The target is an Ldh family oxidoreductase from Burkholderiales.

Target sequence: MDRRENVDAAQWRQWAEACLRALDFSAADAQCLASSLAQTSLWGIDSHGIARLPHYLNRVVHGSILARPQIRIEQSGPATAQVHGGRGHGIVVAHRANAAAMALAREAGVSAVGVSDSSHCGAIGLYTRAAAKEGLIGIAFTHSDSIAAPFGGWQPYFGTNPISFAFPRQGGEPLCLDMATTSIPWNRVMNARRDGVELPAGWHWMPRGVA

Starting binder sequence: GVDALFFIMRKGGNKKARKALRKIAEILREFYLSNSEMVELTVELLEASVDGDDEKTEELMKKLAEKQ

Here is the predicted structure of the unmutated complex.
Amino acid sequence: MDRRENVDAAQWRQWAEACLRALDFSAADAQCLASSLAQTSLWGIDSHGIARLPHYLNRVVHGSILARPQIRIEQSGPATAQVHGGRGHGIVVAHRANAAAMALAREAGVSAVGVSDSSHCGAIGLYTRAAAKEGLIGIAFTHSDSIAAPFGGWQPYFGTNPISFAFPRQGGEPLCLDMATTSIPWNRVMNARRDGVELPAGWHWMPRGVA
Amino acid sequence: GVDALFFIMRKGGNKKARKALRKIAEILREFYLSNSEMVELTVELLEASVDGDDEKTEELMKKLAEKQ
């Protein structure tokens, strides 16, 4: 049943990795991006899945996404960091940020990590589920700057500023709860981070998609 | 601008994790008024997980999974 879909996904991943490598992505980042897009499509989330690859390749050719970004992690406290994406691909940057957030949470019991100077990070369940597979509780908020239709068009889509939660589960896949909304009061989200953990200096927001 | 924000917590967390959770719960209740049952179950699950209450956590995960 799923065996044929998995073979088709593996073949697509190999082709996508080759395309990305031809545009100077590292092997690790090409694998990360290709596997993330394939997994997103396997979840049935077509707006952020494999159909995005042509758009991303164009962004790299045009120079608005760098294939080899200088990603910088600026830790500001025991439980807080800011990740400067260096205009890298949002999925690559977000995986790095999520790994940093997991490491901080293991040590401090909780973490709050922000990402700037990046691009859209795809389906945020990628990151919360990864945390939950490591036995952690993952919570992610994203602020989408772009509106896309399936297969790379530009149209409004349902749900700006999505929220994801994922919880570890014994003997199975994590429980992942993805919630979409038309608005998020980003100041309220950042106040929750500040009151529980400190924010890096110079962090700021502008809400988008408020209705 | 800001592209994403990650909050990650250990099960059986600490006072700082509980404080951050309370603020997230307040935001969720204000923000998702049209589906208050899902929001309340999610908040309960977060609380049980931070407290390390494995039995309550499994009960709530079953309820939430059935609603998906």
């Amino acid at each position: 049943m799923d065996r044929r879909e998995n073979v088709d996904a593996a073949q697509w991943r190999q082709w996508a990795e080759a395309c990305l490598r031809a545009l100077d992505f590292s092997a690790a980042d090409a694998q990360c991006l290709a596997s993330s897009l394939a997994q997103t499509s396997l979840w049935g989330i077509d707006s952020h899945g494999i159909a995005r690859l042509p758009h991303y390749l164009n962004r790299v050719v045009h120079g608005s996404i760098l294939a080899r970004p200088q990603i910088r992690i600026e830790q500001s406290g025991p439980a807080t960091a800011q990740v400067h994406g260096g205009r890298g691909h949002g999925i690559v940057v977000a995986h790095r940020a999520n790994a940093a957030a997991m490491a901080l949470a293991r040590e401090a019991g909780v973490s709050a990590v922000g990402v700037s100077d990046s691009s859209h990070c795809g389906a945020i369940g990628l990151y919360t589920r990864a945390a939950a597979k490591e036995g952690l509780i993952g919570i992610a908020f994203t602020h989408s700057d772009s509106i896309a239709a399936p297969f790379g068009g530009w149209q409004p889509y349902f749900g700006t500023n999505p929220i994801s939660f994922a919880f570890p589960r014994q003997g199975g896949e994590p429980l992942c709860l993805d919630m979409a909304t038309t608005s998020i009061p980003w100041n309220r989200v950042m106040n929750a981070r500040r009151d529980g953990v400190e924010l890096p200096a110079g962090w700021h927001w502008m809400p988008r998609g408020v209705a | 601008g800001v592209d994403a924000l990650f909050f990650i917590m250990r099960k059986g967390g600490n006072k700082k994790a509980r404080k951050a959770l309370r603020k997230i719960a307040e935001i969720l209740r204000e923000f998702y008024l049209s589906n208050s049952e899902m929001v309340e179950l999610t908040v309960e699950l977060l609380e049980a997980s931070v407290d390390g209450d494995d039995e309550k956590t499994e009960e709530l995960m079953k309820k939430l999974a059935e609603k998906q």

All structures and binding outcomes here are predictions from computed models, not measurements.

Round 1 makes the binder edits Y32F and A65L, and predicted binding is essentially unchanged. Without its hydroxyl, the ring at 32 in the first helix still meets target T181 and adds I163. In the third helix, L65 rests against target R169 and L175, which alanine only grazed. The extra contact brings no clear benefit, so the starting design remains the running best.

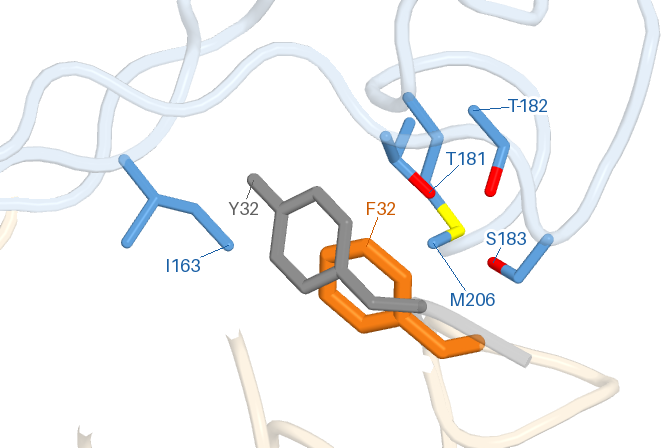
Y32F near target I163 and T181, with the old binder laid onto the new pose, the old side chain gray, the new one orange and target residues blue. The close-ups each come from a single predicted structure, whose polar contacts are dashed; the text goes by what most predictions agree on, which may be fewer bonds.

Round 2 tries I8L, L45Y and E58I, which together reduce predicted binding. On the binder's strand, L8 keeps target A101, M102 and A131 but trades A105 and L136 for G138, suggesting that isoleucine's shape fits better. Y45 meets target F167 just as leucine did, while I58 has no lasting partner. The edits are dropped.

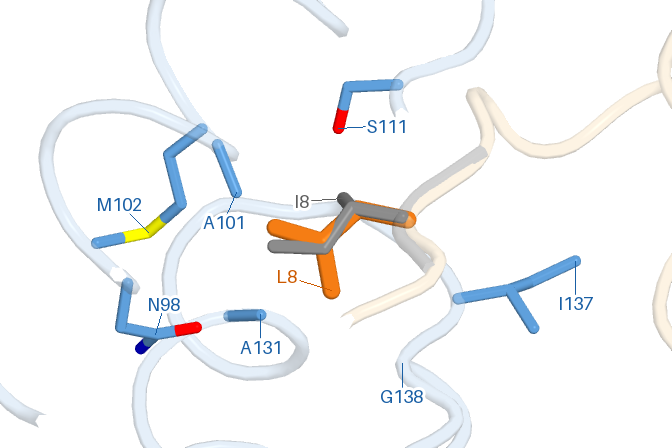
I8L among target A101, M102, A131 and G138.

With D3N and L5F in round 3, predicted binding stays about level. N3 removes a negative charge near target D145 and adds a hydrogen bond to the D117 backbone. F5 leaves target W186, M190, R193 and W203 for A112, V113, G114, F141 and W205. Gains and losses may cancel, and neither edit is kept.

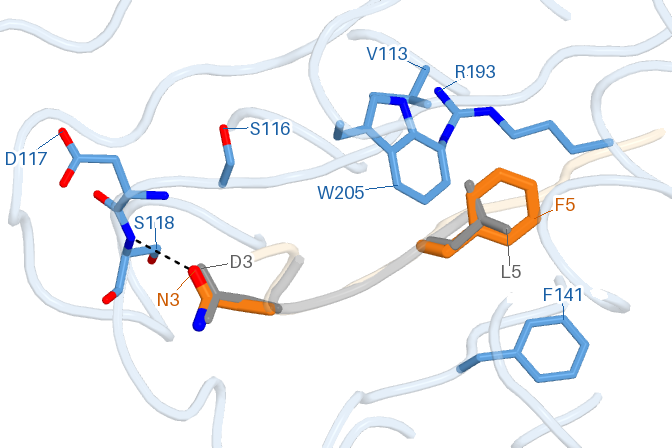
D3N and L5F with target D117, S118, F141 and W205.

Round 4 pairs A20G with Y32W, and predicted binding falls. Glycine gives up alanine's faint contact with target A192 and G196 and may loosen the first helix. The bulkier W32 meets target M179 instead of T181. Either edit could be responsible, and both are discarded.

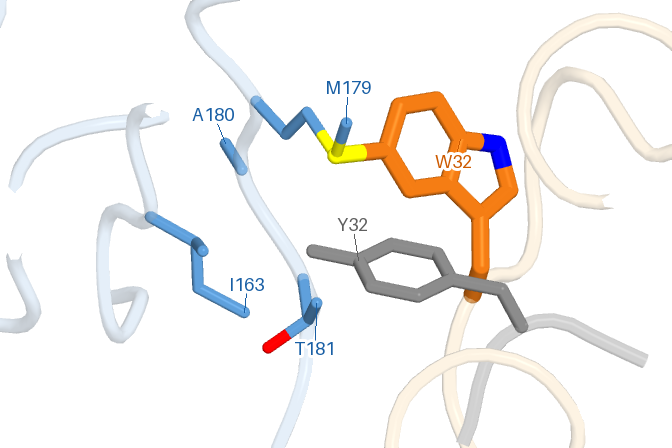
Y32W near target M179 and T181.

Round 5 introduces A4Q and A20V, improving predicted binding. Q4 retains the strand's backbone hydrogen bonding to target V115, while its longer side chain lies against V115, C121 and T142. It also forms a hydrogen bond with T142. V20 only brushes target V110 and V197, though binder M9 and I24 now reach target I139. Glutamine's reach and polar tip offer a plausible explanation, but the edits are not tested separately. Both enter the running best.

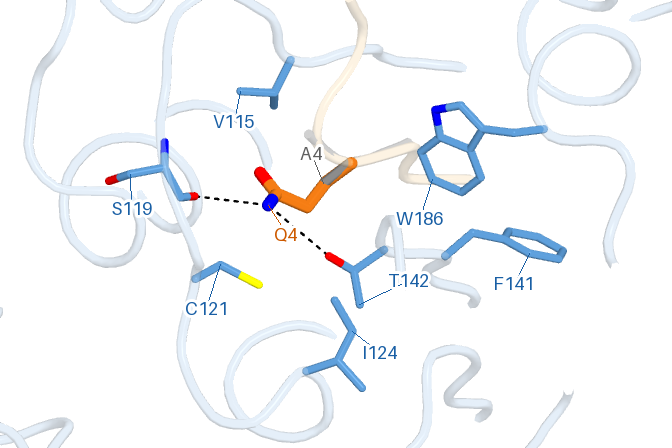
A4Q beside target V115, C121 and T142.

Predicted binding is reduced in round 6, which combines F6I, A17V and I27Q. The F6 ring spans target A94, A97, V115, Y127 and A140, whereas isoleucine reaches only A97 and N98. In the first helix, Q27 loses the nonpolar contact with target V189. These losses probably outweigh the contact V17 adds with target G109, and the running best stands.

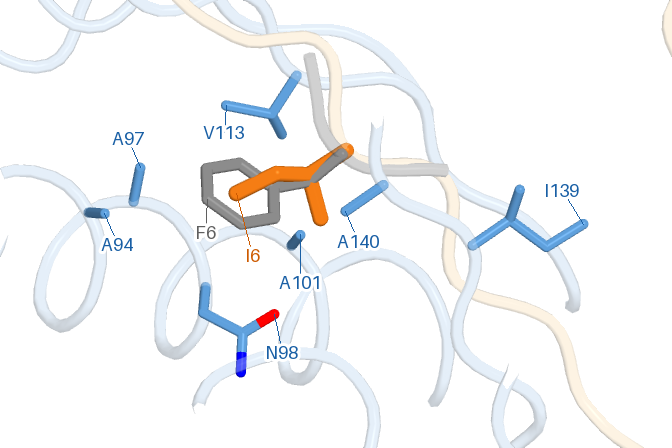
F6I with target A94, A97, N98 and A140.

Round 7 tests Q4D, F7Q and K19D. Predicted binding drops sharply, and the binder shifts on the target. The shorter D4 still forms a hydrogen bond with target T142 but no longer reaches C121. Q7 keeps target A112 and loses F141 and V189, likely because an amide is a poor substitute for a ring among nonpolar neighbors. Position 19 has no stable contact before or after. None of the edits is retained.

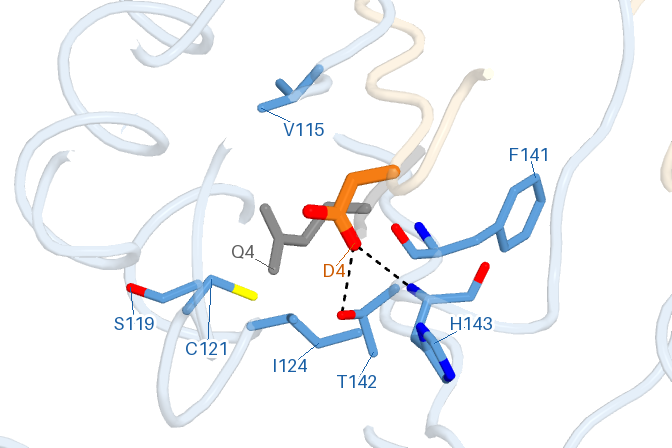
Q4D near target V115, C121 and T142.

In round 8, F6E, L46V and S49L greatly reduce predicted binding. The model cannot place this binder reliably, so only the old contacts offer clues. Glutamate would bring a charge into the largely nonpolar site of F6. In the second helix, valine would shorten the side chain that meets target I139, F165 and F167, and leucine might crowd target I137. The design is set aside.

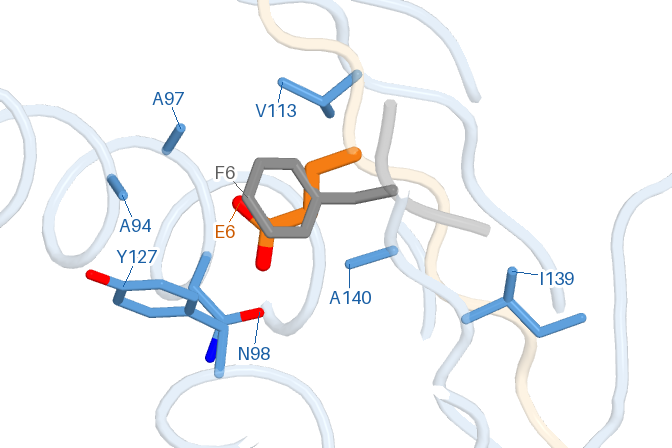
F6E with target A94, A97, Y127 and A140.

Round 9 brings V2P, M9L and F31T, and predicted binding improves. Just ahead of the strand, P2 lies against target W186 and W205, where valine met M190. Proline often sits well against aromatic rings and also stiffens the backbone. L9 preserves methionine's contacts with target V110, I137 and I139, while T31 has only a light hold near target P185, where the ring used to rest. Proline may supply the gain, but its share cannot be isolated. All three edits join the running best.

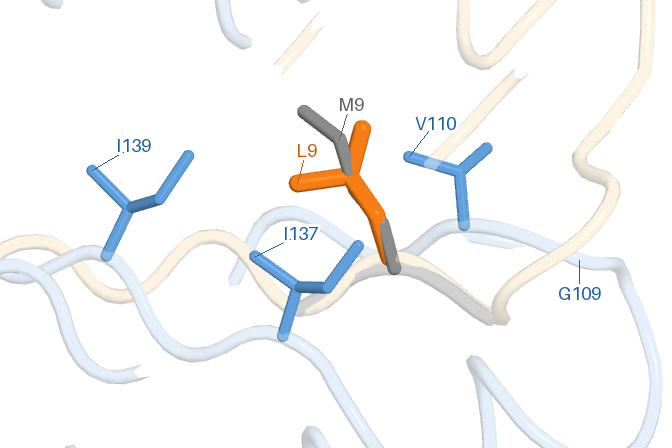
M9L beside target V110, I137 and I139.

Round 10 applies I27Q, R29Y and L46I, with reduced predicted binding and a shifted pose. Q27 leaves target R188 and V189 for F141. I46 keeps target I139 and F167 but loses F165, and position 29 stays away from the target. Poorer nonpolar fit in the first two helices is a likely cause, and the edits are not carried forward.

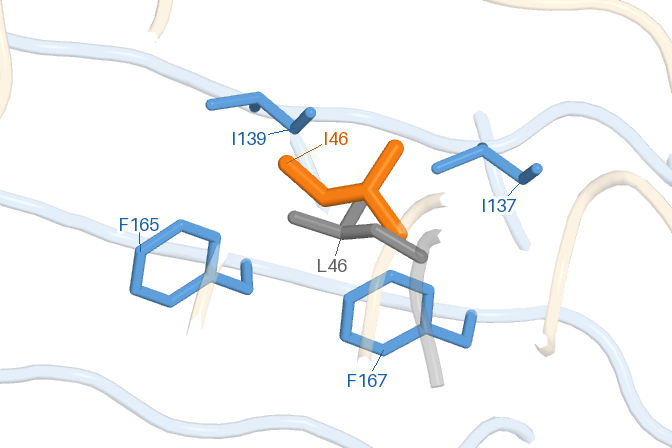
L46I with target I139, F165 and F167.

For round 11, the edits are R10Q, N14V and I24M, and predicted binding is much reduced. In the loop after the strand, Q10 keeps its hydrogen bonds to target R106 and G109 but loses contact with L136. V14 meets target G109 and V110, but lacks the amide that bonded to the A108 backbone. M24 keeps target I139 and swaps F165 for F141. A less firmly anchored loop may contribute, though the contacts do not fully explain so large a drop. The running best is kept.

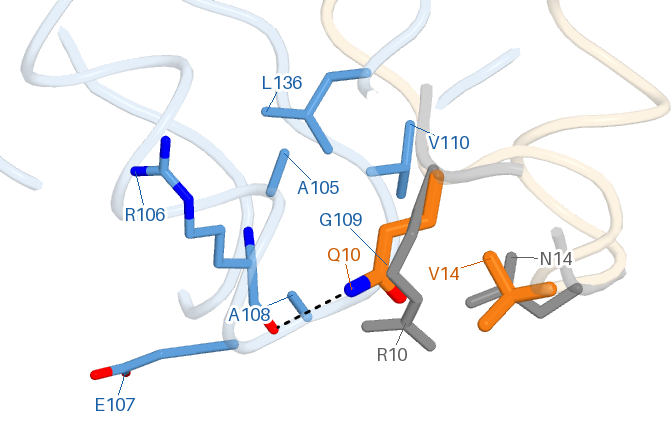
R10Q and N14V near target R106, A108, G109 and L136.

Round 12 combines F6K, V39I and L64M, and predicted binding falls steeply. Lysine runs past target A94, A97 and N98 but misses V115, Y127 and A140. As with glutamate, a charge seems a poor replacement for the ring. I39 makes firmer contact with target M179, while M64 keeps target L177 and loses L175. All three are dropped.

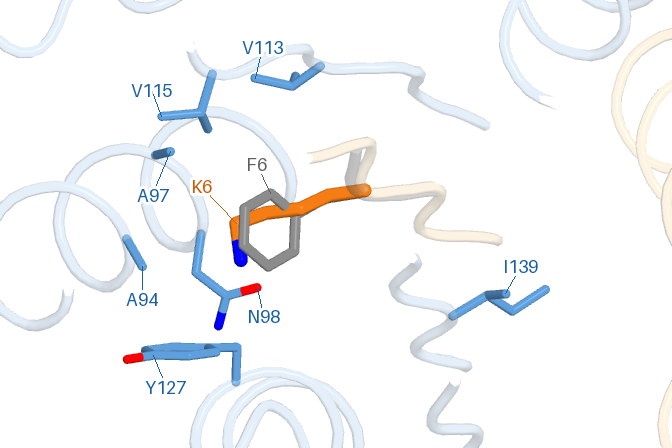
F6K among target A94, A97, N98 and Y127.

Round 13 returns to F6I and I27Q, this time without A17V, and predicted binding is reduced. I6 again reaches only target A97 and N98, although its backbone still pairs with V113. Q27 forms a hydrogen bond with the target R188 backbone but loses V189. Backbone pairing and a new polar bond apparently cannot make up for the missing nonpolar contact, so the running best holds.

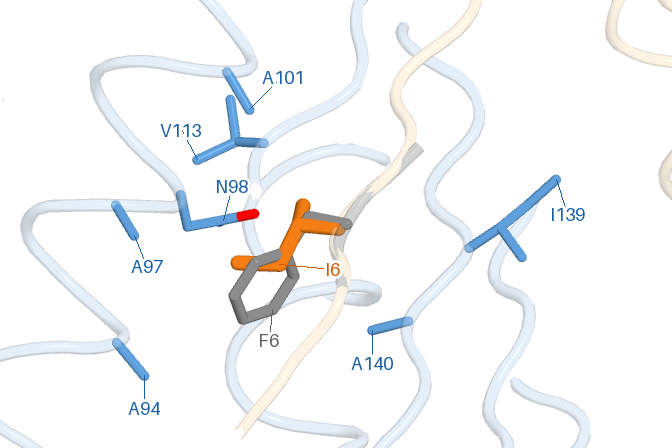
F6I beside target A97, N98 and V113.

L46I and T57V make up round 14, and they lower predicted binding. I46 now holds target F165 but loses I139 and F167, while V57 in the third helix picks up F167. The lost partners differ from those in round 10, yet in neither model does isoleucine span the whole patch that leucine covers. Neither edit is adopted.

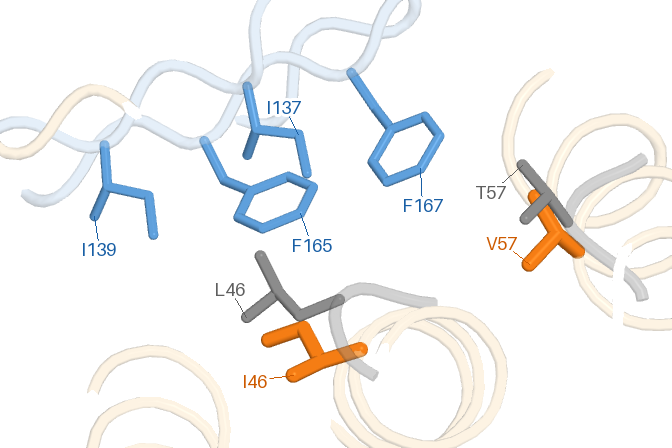
L46I and T57V with target I139, F165 and F167.

Round 15 changes the first helix with A17V, E26M and I27V, and predicted binding declines. V17 still meets target V110, V27 still meets target R188 and V189, and M26 loses only a faint contact with R188. The contacts do not explain the result, though valine's smaller size at 27 or its weak helix preference could matter. The edits are discarded.

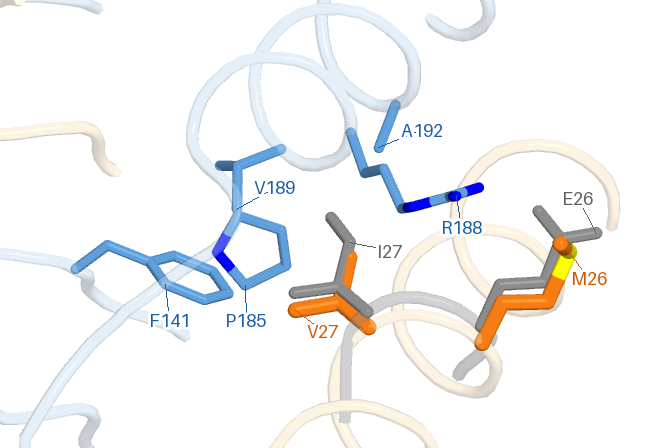
I27V and E26M near target R188 and V189.

Round 16 pairs I8A with T57V, and predicted binding is reduced. A8 keeps its backbone bonding to target S111 but is too short to reach A101, M102, A105 and L136. V57 has no lasting target contact here, as threonine had none, which makes the emptied site at 8 the likelier cause. The running best stays.

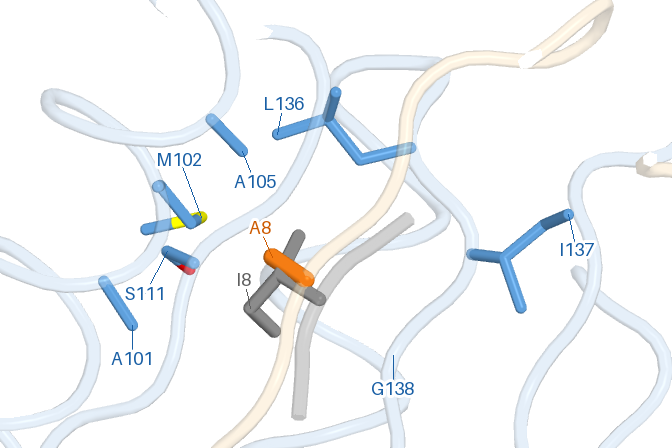
I8A among target A101, M102, A105 and L136.

The best design overall comes from round 9. It carries V2P, A4Q, M9L, A20V and F31T, with a confidently modeled interface and greatly improved predicted binding over the start.

Final binder sequence: GPDQLFFILRKGGNKKARKVLRKIAEILRETYLSNSEMVELTVELLEASVDGDDEKTEELMKKLAEKQ

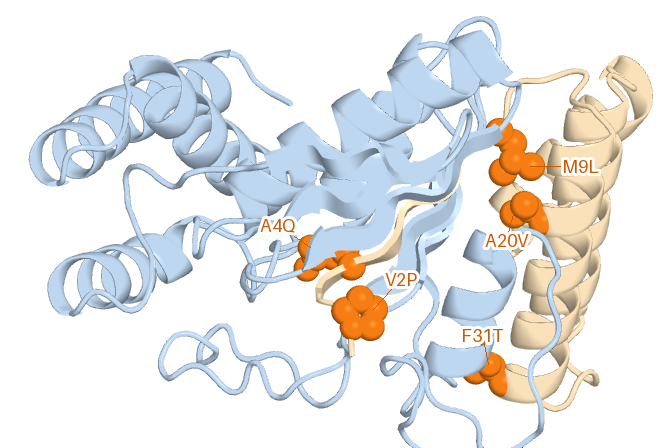
The whole final complex, with the target pale blue, the binder pale orange and side chains that differ from the start as orange spheres.

The predictions favor a binder strand, positions 3 to 9, whose backbone pairs with target S111 to V115 on one side and I137 to F141 on the other. Its nonpolar side chains appear central: phenylalanine at 6 reaching target Y127 and A140, phenylalanine at 7 against target F141 and V189, isoleucine at 8 against target A101 to A105, and leucine or methionine at 9. At its start, the favored design has proline at 2 beside the target's tryptophans and glutamine at 4 bonding to target T142. After it, binder R10 and N14 bond to the target backbone.

In the helices, the models favor isoleucine at 27 against target V189, and isoleucine at 24 and leucine at 46 over the patch formed by target I139, F165 and F167. Position 31 can do without a ring, and position 32 tolerates phenylalanine. Since every round combines edits, these preferences are inferences. The predictions argue against charge or a smaller side chain at 6, polar residues at 7 or 27, shortening 8, and assuming that isoleucine and leucine are interchangeable at 8 or 46.